Reshaping a nanobody against RecX

The starting design is a nanobody that rests its CDR2 and CDR3 loops against a mostly helical surface of the regulatory protein RecX from Chthonomonas. Every structure and binding effect described here is computed rather than measured.

Target sequence: MDEERLKTARAIALRALARSACSQAQIERRLAKHGCPDDIIAQVIEELKARGWLDDARFAQDWVADRADRKRYGRRRLVEELKARGLTQDLLETTLPPLDPEAELQRARAAVARRWPPGSLAHLEGEALLAEKRRCAAFLARRGFDNTIIKKVLEELTSK

Starting nanobody: QVQLQESGGGLVQAGGSLRLTCALSERTSGGYIVGWFRQPPGKEREFVASLLWEPGYSHYTDSVKGRFTISRDNAENTLYLQMNSLKTEDTAVYYCAANTLYGGFTDDEVKYWGQGTQVTVSS

Backbone model:
Amino acid sequence: MDEERLKTARAIALRALARSACSQAQIERRLAKHGCPDDIIAQVIEELKARGWLDDARFAQDWVADRADRKRYGRRRLVEELKARGLTQDLLETTLPPLDPEAELQRARAAVARRWPPGSLAHLEGEALLAEKRRCAAFLARRGFDNTIIKKVLEELTSK
Amino acid sequence: QVQLQESGGGLVQAGGSLRLTCALSERTSGGYIVGWFRQPPGKEREFVASLLWEPGYSHYTDSVKGRFTISRDNAENTLYLQMNSLKTEDTAVYYCAANTLYGGFTDDEVKYWGQGTQVTVSS
Repeated sequence: MDEERLKTARAIALRALARSACSQAQIERRLAKHGCPDDIIAQVIEELKARGWLDDARFAQDWVADRADRKRYGRRRLVEELKARGLTQDLLETTLPPLDPEAELQRARAAVARRWPPGSLAHLEGEALLAEKRRCAAFLARRGFDNTIIKKVLEELTSK
Repeated sequence: QVQLQESGGGLVQAGGSLRLTCALSERTSGGYIVGWFRQPPGKEREFVASLLWEPGYSHYTDSVKGRFTISRDNAENTLYLQMNSLKTEDTAVYYCAANTLYGGFTDDEVKYWGQGTQVTVSS
């Protein structure tokens, strides 16, 4: 009975990992949805971690390493995405690299460079200027950059 | 840094078969999820199949389930896609893809892509 349940639970977990990377919480939720008892869930999780097939710290590290640079995302968006995947605030605080404001600013500059190159708003005044600043700020906010970074980028766009 | 090179694409009649091959530049044992995506003409690139390199579990999109088989050869560090009972809607550029196990395997998440190989299925 327990051995058959364990075999079934293991297969469910490994097929999920074959589909996409999963946090511990995501695997636990999937196994619970399939009716696996808590002790069976705990045994599968322990096995996956011991084999190196489940590791939330590495999940978070890989997520950040890939998406900060490739997608040009700010810290806030990365944290939101990882929390949605079931990672805890405590894990993220110990796992994510310290915020580097200069690197964050460079990512924000790169994120807007195609549509808003440096100085691109210098010729605008009044309501036209305000409208473009709002569009750029909204774009950067959606990508997870904080207000300090957004303000610096907007200043660079308006400078001569 | 993983480099991926696809081969085996071509023109085939509906109902026919093709086998795609992807050579990987680095050993992938235990640390990678690998697979295939395709981009039909005028459409977004879509997931086809994936493989957890170790211990070899696989996943398929519904439209290819039962017709396509993903596999690998550990010694040759090579990924395969066997495509049987091909349909005209399987016409696409097929991409080999890889990521670390922890990085995810959606189109947004995949870090390493091949250049693509054209598969054309004629009626």

Numbering runs sequentially along each chain, with no antibody scheme. CDR2 covers the target's Leu14, Ala18, Arg19 and Trp53. In CDR3, Tyr102 hydrogen-bonds to the backbone of target Gly52, while Asp108 and Glu109 pair with positive charges on the target. Each round makes replacements in the best binder so far, the incumbent.

Round 1 changes glycine 31 to asparagine, serine 58 to threonine and threonine 106 to arginine. Ser58 grazes target Arg15 and Ala18, and the other two have no steady partner. With these replacements, the complex is predicted to be more stable, and all three carry forward. The new residues make faint contact at most, but binder Tyr57, His59 and Leu101 gain packing against target Ala11, Ala18 and Leu17, respectively. The benefit may be indirect, and no single replacement can claim it.

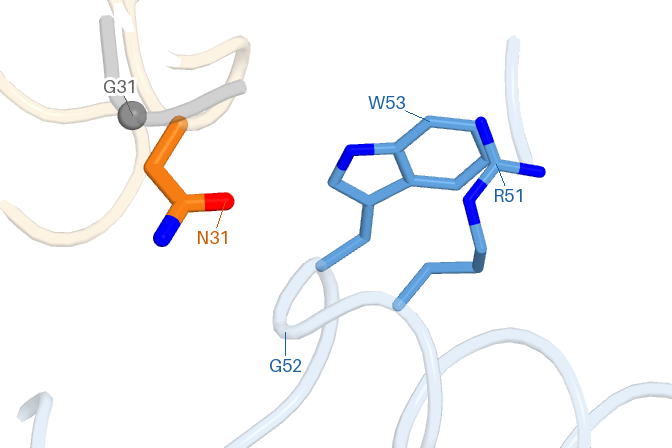
Glycine 31 to asparagine near target Arg51, Gly52 and Trp53, with the old residue gray, the new orange and the target blue. In every panel, a dashed line is a polar contact in that particular model; the discussion ignores those that don't recur across predictions.

Round 2 changes proline 55 to valine, tyrosine 57 to phenylalanine and leucine 101 to valine. On the target, the proline touches Leu14 and Trp53, the tyrosine Ala11, Leu14 and Arg15, and the leucine Leu17 and Trp53. Edited this way, the nanobody is expected to bind about as strongly, so the incumbent stays. Phe57 loses target Arg15, while binder Asn31 gains hydrogen bonds to the target backbone. Similar hydrophobic side chains seem to do much the same job.

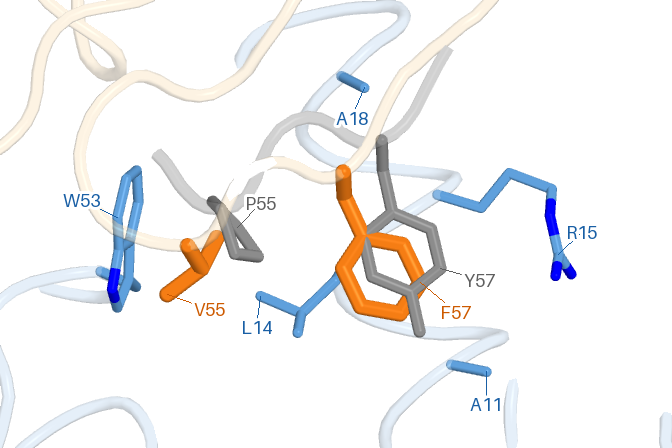
Tyrosine 57 to phenylalanine and proline 55 to valine near target Ala11, Leu14 and Trp53.

Round 3 changes leucine 52 to asparagine, tyrosine 57 to tryptophan and leucine 101 to glutamate. Leu52 rests on target Ala18, and the other two cover the surrounding patch, including target Leu14 and Trp53. In the model, this leaves the nanobody far worse at binding, with no reliable placement. Putting polar groups where two leucines met a greasy surface is a likely cause, though the bulky tryptophan may contribute.

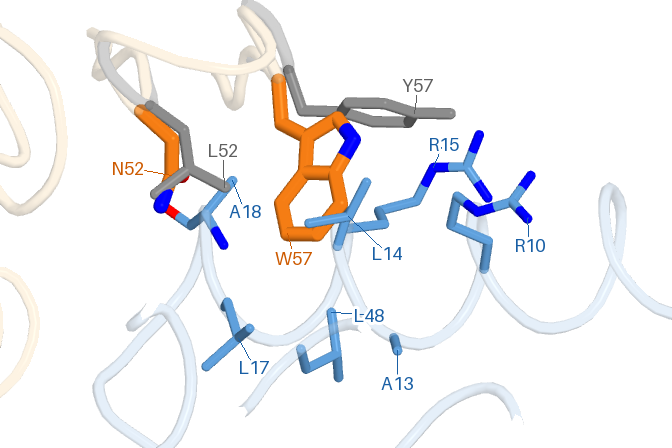
Tyrosine 57 to tryptophan and leucine 52 to asparagine, overlaid on the incumbent's pose near target Leu14, Leu17 and Ala18.

Round 4 changes tyrosine 102 to histidine. The tyrosine hydrogen-bonds to target Gly52 and lies against Asp55, Arg58 and Phe59. The prediction for this variant is that it binds worse. Histidine keeps the hydrogen bond and most of those neighbors, although binder Lys111 loses contact with target Asp66. The smaller, more polar ring probably fills the site less well.

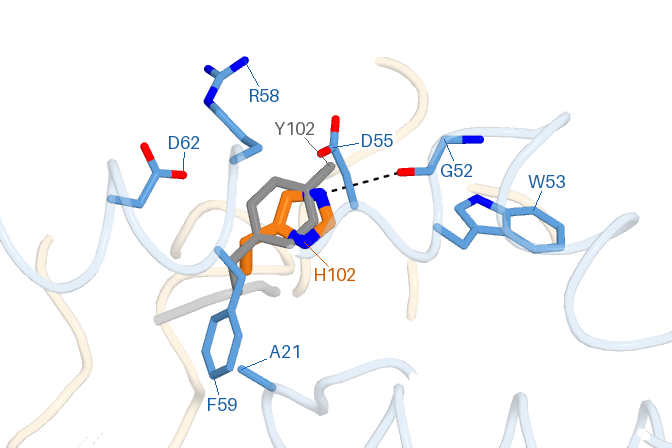
Tyrosine 102 to histidine among target Gly52, Asp55, Arg58 and Phe59.

Round 5 changes proline 55 to phenylalanine and glycine 103 to serine. The proline sits on target Leu14 and Trp53, while the glycine skims target Phe59, Trp63 and Arg67. Together the replacements reduce predicted binding. Phe55 adds contact with target Arg51, binder Glu54 forms a salt bridge to that arginine, and Ser103 brushes target Ala21 and Asp62. These added contacts do not explain the decline.

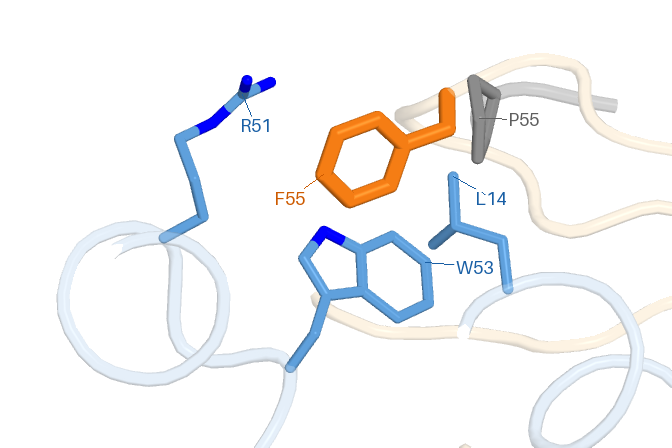
Proline 55 to phenylalanine beside target Leu14, Arg51 and Trp53.

Round 6 changes glutamate 109, which forms a salt bridge with target Arg85, to asparagine. As a result, predicted affinity is gained, and this becomes the incumbent. Asn109 only grazes target Asp66, but binder Arg106 now pairs with that aspartate, despite nearing target Arg67, and the backbone of binder Gly103 hydrogen-bonds to target Asp62. Removing a negative charge plausibly lets CDR3 settle against these two acidic residues.

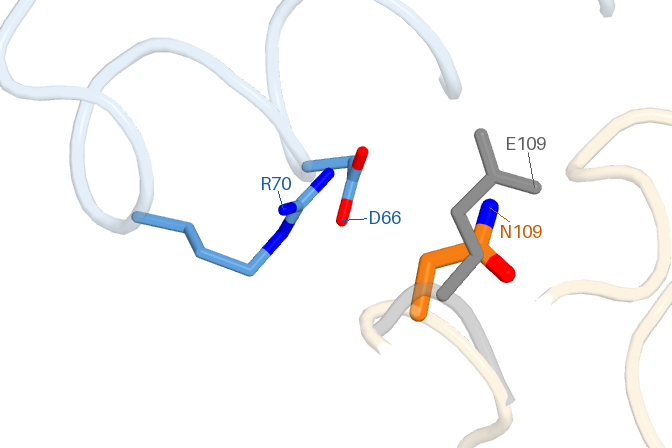
Glutamate 109 to asparagine near target Asp66 and Arg70, with the earlier binder overlaid on the new pose.

Round 7 changes leucine 52 to isoleucine, tyrosine 57 to phenylalanine and leucine 101 to valine. Leu52 now touches target Leu14, Leu17 and Ala18, Tyr57 lies along the same helix, and Leu101 meets target Trp53. With these replacements, the complex is predicted to be far less stable, and its arrangement is uncertain. The latter two were tolerated in round 2, so suspicion falls on isoleucine, which branches closer to the backbone than leucine.

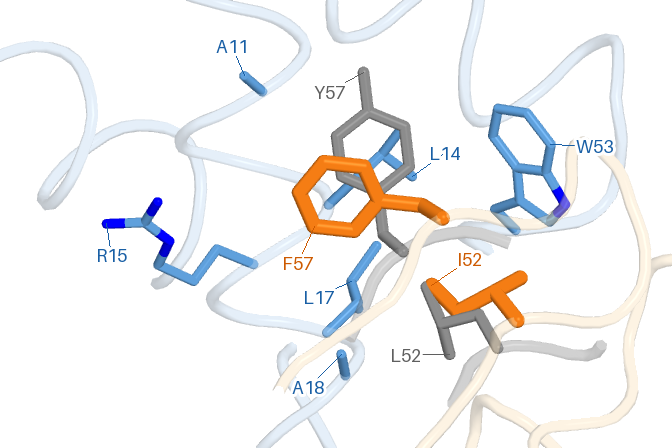
Tyrosine 57 to phenylalanine and leucine 52 to isoleucine near target Leu14, Leu17 and Ala18.

Round 8 pairs leucine 52 to isoleucine with proline 55 to valine. Both original residues touch target Leu14, and the proline also meets Trp53. So edited, the nanobody is expected to bind far less strongly, again without a dependable pose. Valine 55 was also tolerated in round 2, which strengthens the inference that position 52 needs leucine's shape as well as its greasiness.

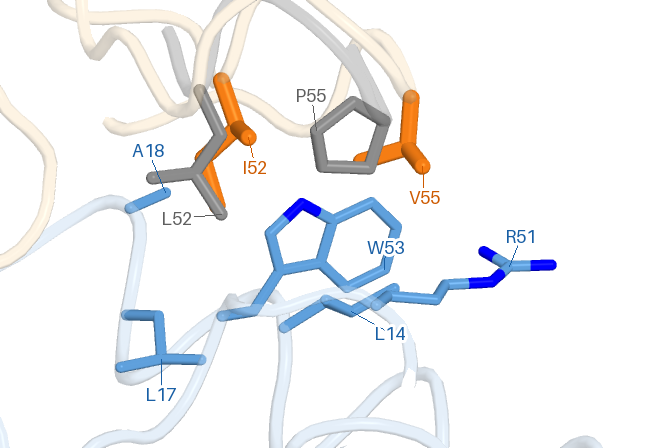
Leucine 52 to isoleucine and proline 55 to valine near target Leu14, Ala18 and Trp53.

Round 9 changes proline 55 to leucine, histidine 59 to tryptophan and arginine 106 to glutamine. On the target, the proline meets Leu14 and Trp53, the histidine Ala18 and Arg19, and the arginine Asp66. In the model, the nanobody ends up far worse at binding. Leu55 and Trp59 keep the old partners, but Gln106 has none, and the hydrogen bond to target Asp62 and a salt bridge to target Arg70 disappear. A loosened CDR3 may be responsible.

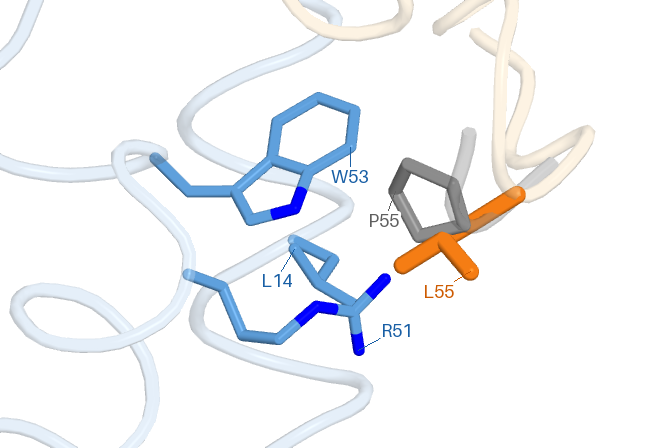
Proline 55 to leucine beside target Leu14, Arg51 and Trp53.

Round 10 changes glycine 103, whose backbone hydrogen-bonds to target Asp62, to arginine. The computed verdict on this variant is that it binds worse. Arg103 leans on the aspartate without forming a salt bridge, and the backbone bond is gone. The loop may need glycine's small size or flexibility more than an extra positive charge.

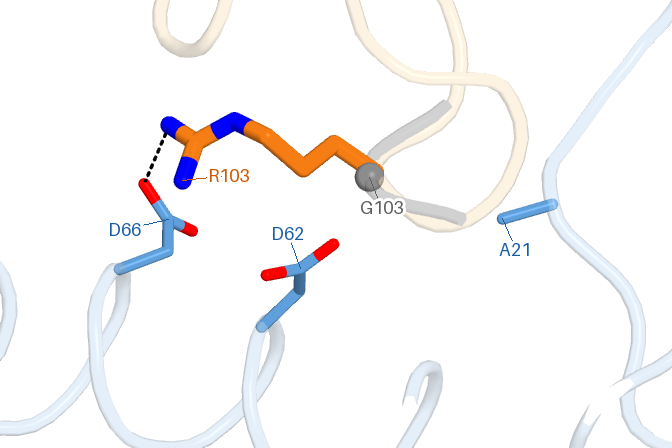
Glycine 103 to arginine near target Ala21, Asp62 and Asp66.

Round 11 changes glutamate 54 to isoleucine and threonine 100 to tyrosine. The glutamate lightly touches target Trp53, and the threonine hydrogen-bonds to target Asp62. As a result of the pair, much predicted affinity is lost, and no trustworthy pose emerges. Tyrosine could crowd CDR3, or isoleucine could disturb CDR2, but the two effects cannot be separated.

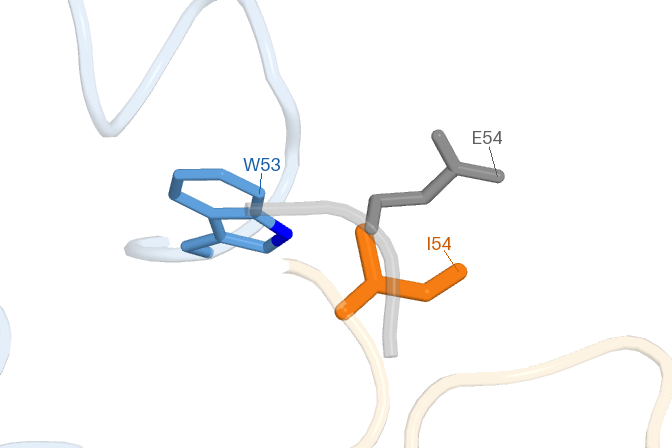
Glutamate 54 to isoleucine beside target Trp53.

Round 12 changes glycine 30 to glutamate, proline 55 to methionine and tyrosine 57 to phenylalanine. Gly30 has no lasting contact, while the other two cover target Ala11, Leu14, Arg15 and Trp53 between them. Given all three, the modelled complex is far less stable. The new residues keep the same partners and Glu30 finds none, so the contacts leave this result unexplained.

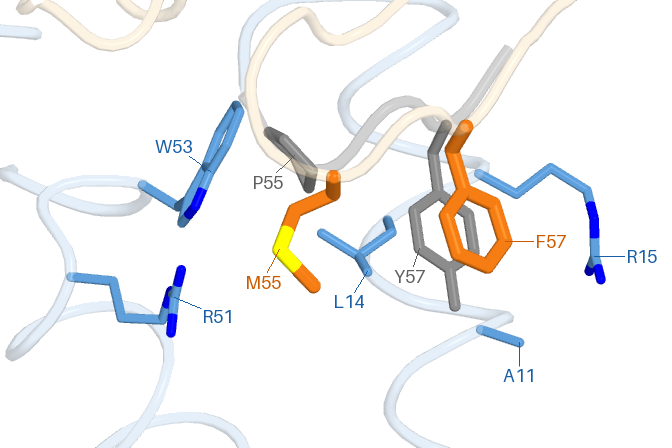
Tyrosine 57 to phenylalanine and proline 55 to methionine near target Ala11, Leu14 and Trp53.

Round 13 changes tyrosine 102 to glycine. Here the tyrosine bonds to the backbone of target Gly52 and rests against Asp55 and Arg58. With this edit, the nanobody is expected to bind far less strongly, and it cannot be placed with confidence. Taken with the histidine result, this suggests that the ring is an anchor: shrinking it hurts, and removing it hurts much more.

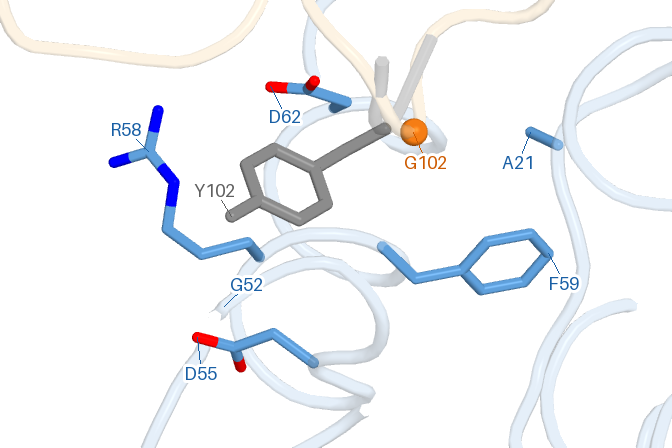
Tyrosine 102 to glycine, overlaid on the incumbent's pose near target Gly52, Asp55 and Arg58.

Round 14 changes serine 29 to leucine and tyrosine 57 to phenylalanine. The serine, in CDR1, has no steady partner, and the tyrosine lies on target Ala11, Leu14 and Arg15. In the model, the pair leaves the nanobody better at binding, and both are kept. Phe57 holds the same contacts, and Leu29 gains none. Shedding the hydroxyl may suit this largely nonpolar patch, but Phe57 brought no evident gain in earlier combinations, so Leu29 may matter too.

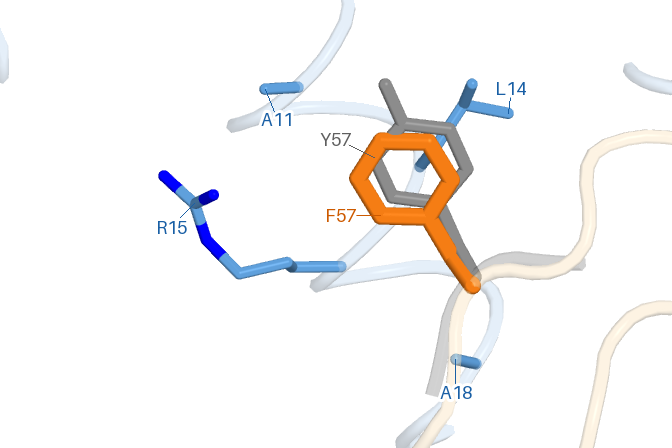
Tyrosine 57 to phenylalanine beside target Ala11, Leu14, Arg15 and Ala18.

Round 15 changes glycine 104, which just brushes target Ala21, to glutamate. The prediction here is that the variant binds better, and it becomes the incumbent. Glu104 hydrogen-bonds to target Ser20 and binder Asn109 to target Asp62, although binder Asp108 loses its salt bridge with target Arg70. The side chain seems to help by reaching a polar partner that glycine could not.

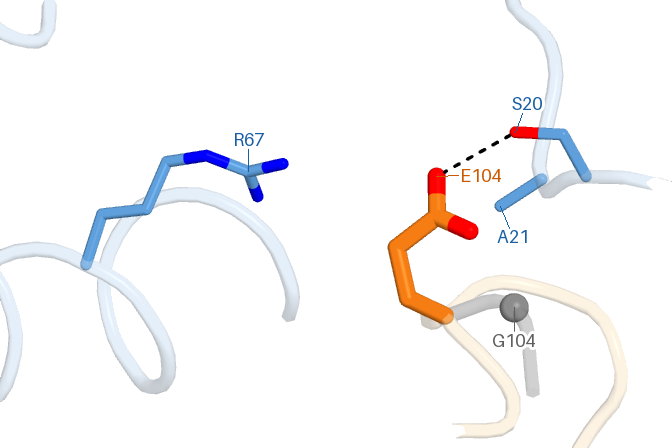
Glycine 104 to glutamate near target Ser20, Ala21 and Arg67.

Round 16 changes phenylalanine 57 to tyrosine, glycine 103 to asparagine and arginine 106 to glutamine. On the target, the ring covers Ala11, Leu14 and Arg15, the glycine now skims Ala21 and Asp62, and the arginine pairs with Asp66. The combination reduces predicted binding. Tyr57 keeps its contacts and Asn103 hydrogen-bonds to target Asp66, but Gln106 has no partner and binder Asn109 loses its hold on both aspartates. The new bond apparently does not repay those losses.

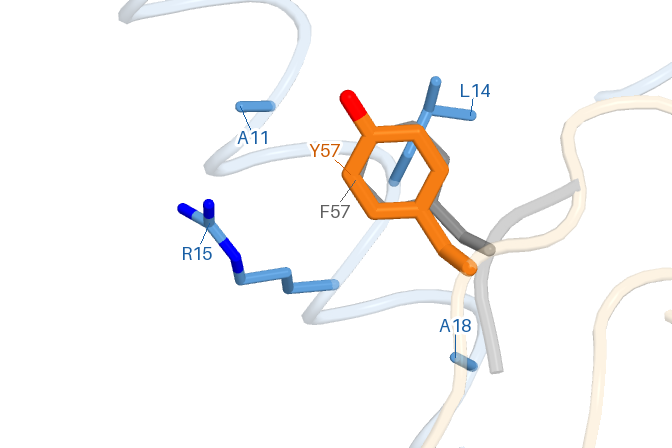
Phenylalanine 57 to tyrosine beside target Ala11, Leu14, Arg15 and Ala18.

Round 17 changes proline 55, seated against target Leu14 and Trp53, to glycine. As a result, predicted affinity drops. Gly55 makes no steady contact, and binder His59 slips off target Ala18. Proline probably supplies both a compact hydrophobic surface and stiffness in the loop.

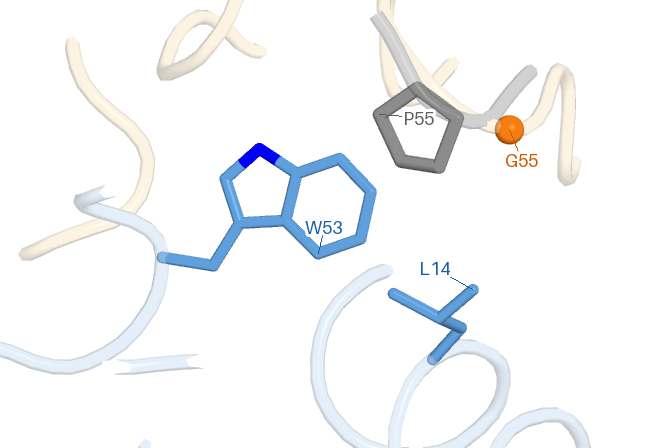
Proline 55 to glycine beside target Leu14 and Trp53.

Round 18 changes glutamate 54 to proline and threonine 100 to isoleucine. Glu54 now forms a salt bridge with target Arg51 and rests on Trp53, while binder Thr100 has no steady partner. With both replacements, the complex is predicted to be far less stable, with no clear pose. The lost charge or proline's backbone constraint could be responsible, although position 100 again changes alongside.

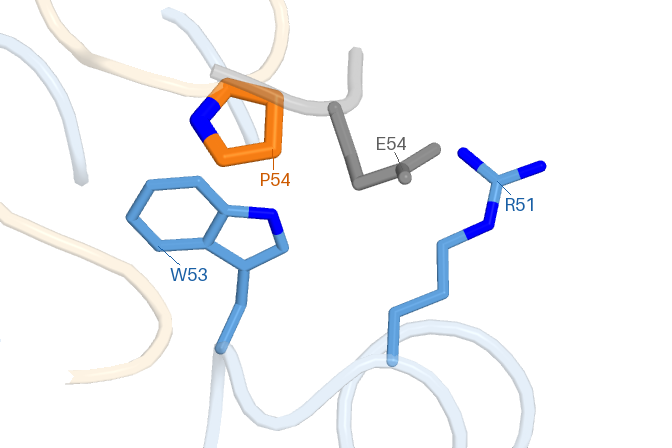
Glutamate 54 to proline beside target Arg51 and Trp53.

The best design is the incumbent from round 15, predicted to bind far better than the start. It carries Leu29, Asn31, Phe57, Thr58, Glu104, Arg106 and Asn109, and its interface is modelled with confidence.

Final nanobody: QVQLQESGGGLVQAGGSLRLTCALSERTLGNYIVGWFRQPPGKEREFVASLLWEPGFTHYTDSVKGRFTISRDNAENTLYLQMNSLKTEDTAVYYCAANTLYGEFRDDNVKYWGQGTQVTVSS

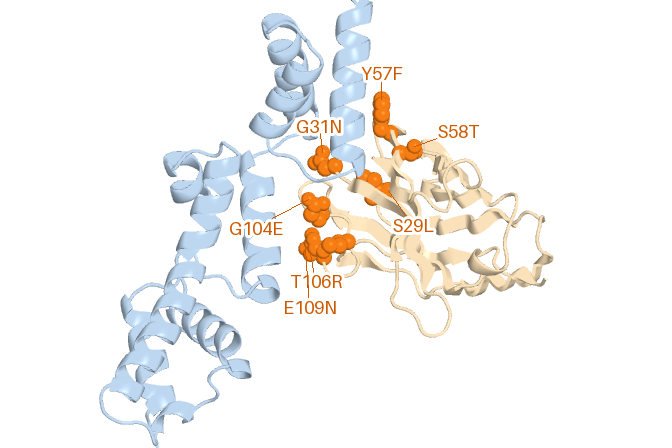
The final complex, with the target pale blue, the binder pale orange and side chains that differ from the start as orange spheres.

The predictions favor a binder that covers the target's Leu14, Leu17, Ala18 and Trp53 with closely fitting hydrophobic side chains: leucine at 52, a compact residue such as proline at 55, an aromatic ring at 57 and a nonpolar residue at 101. They also favor tyrosine at 102, reaching the backbone of target Gly52. The rest of CDR3 meets a polar surface, where glutamate at 104 finds target Ser20, and arginine at 106 and neutral asparagine at 109 suit target Asp62 and Asp66.

They disfavor shrinking binder Tyr102, stripping position 55 to glycine or adding a side chain at 103. Replacing Leu52, trading Arg106 for glutamine, or changing Glu54 and Thr100 together also looks costly, though that evidence comes only from combined replacements.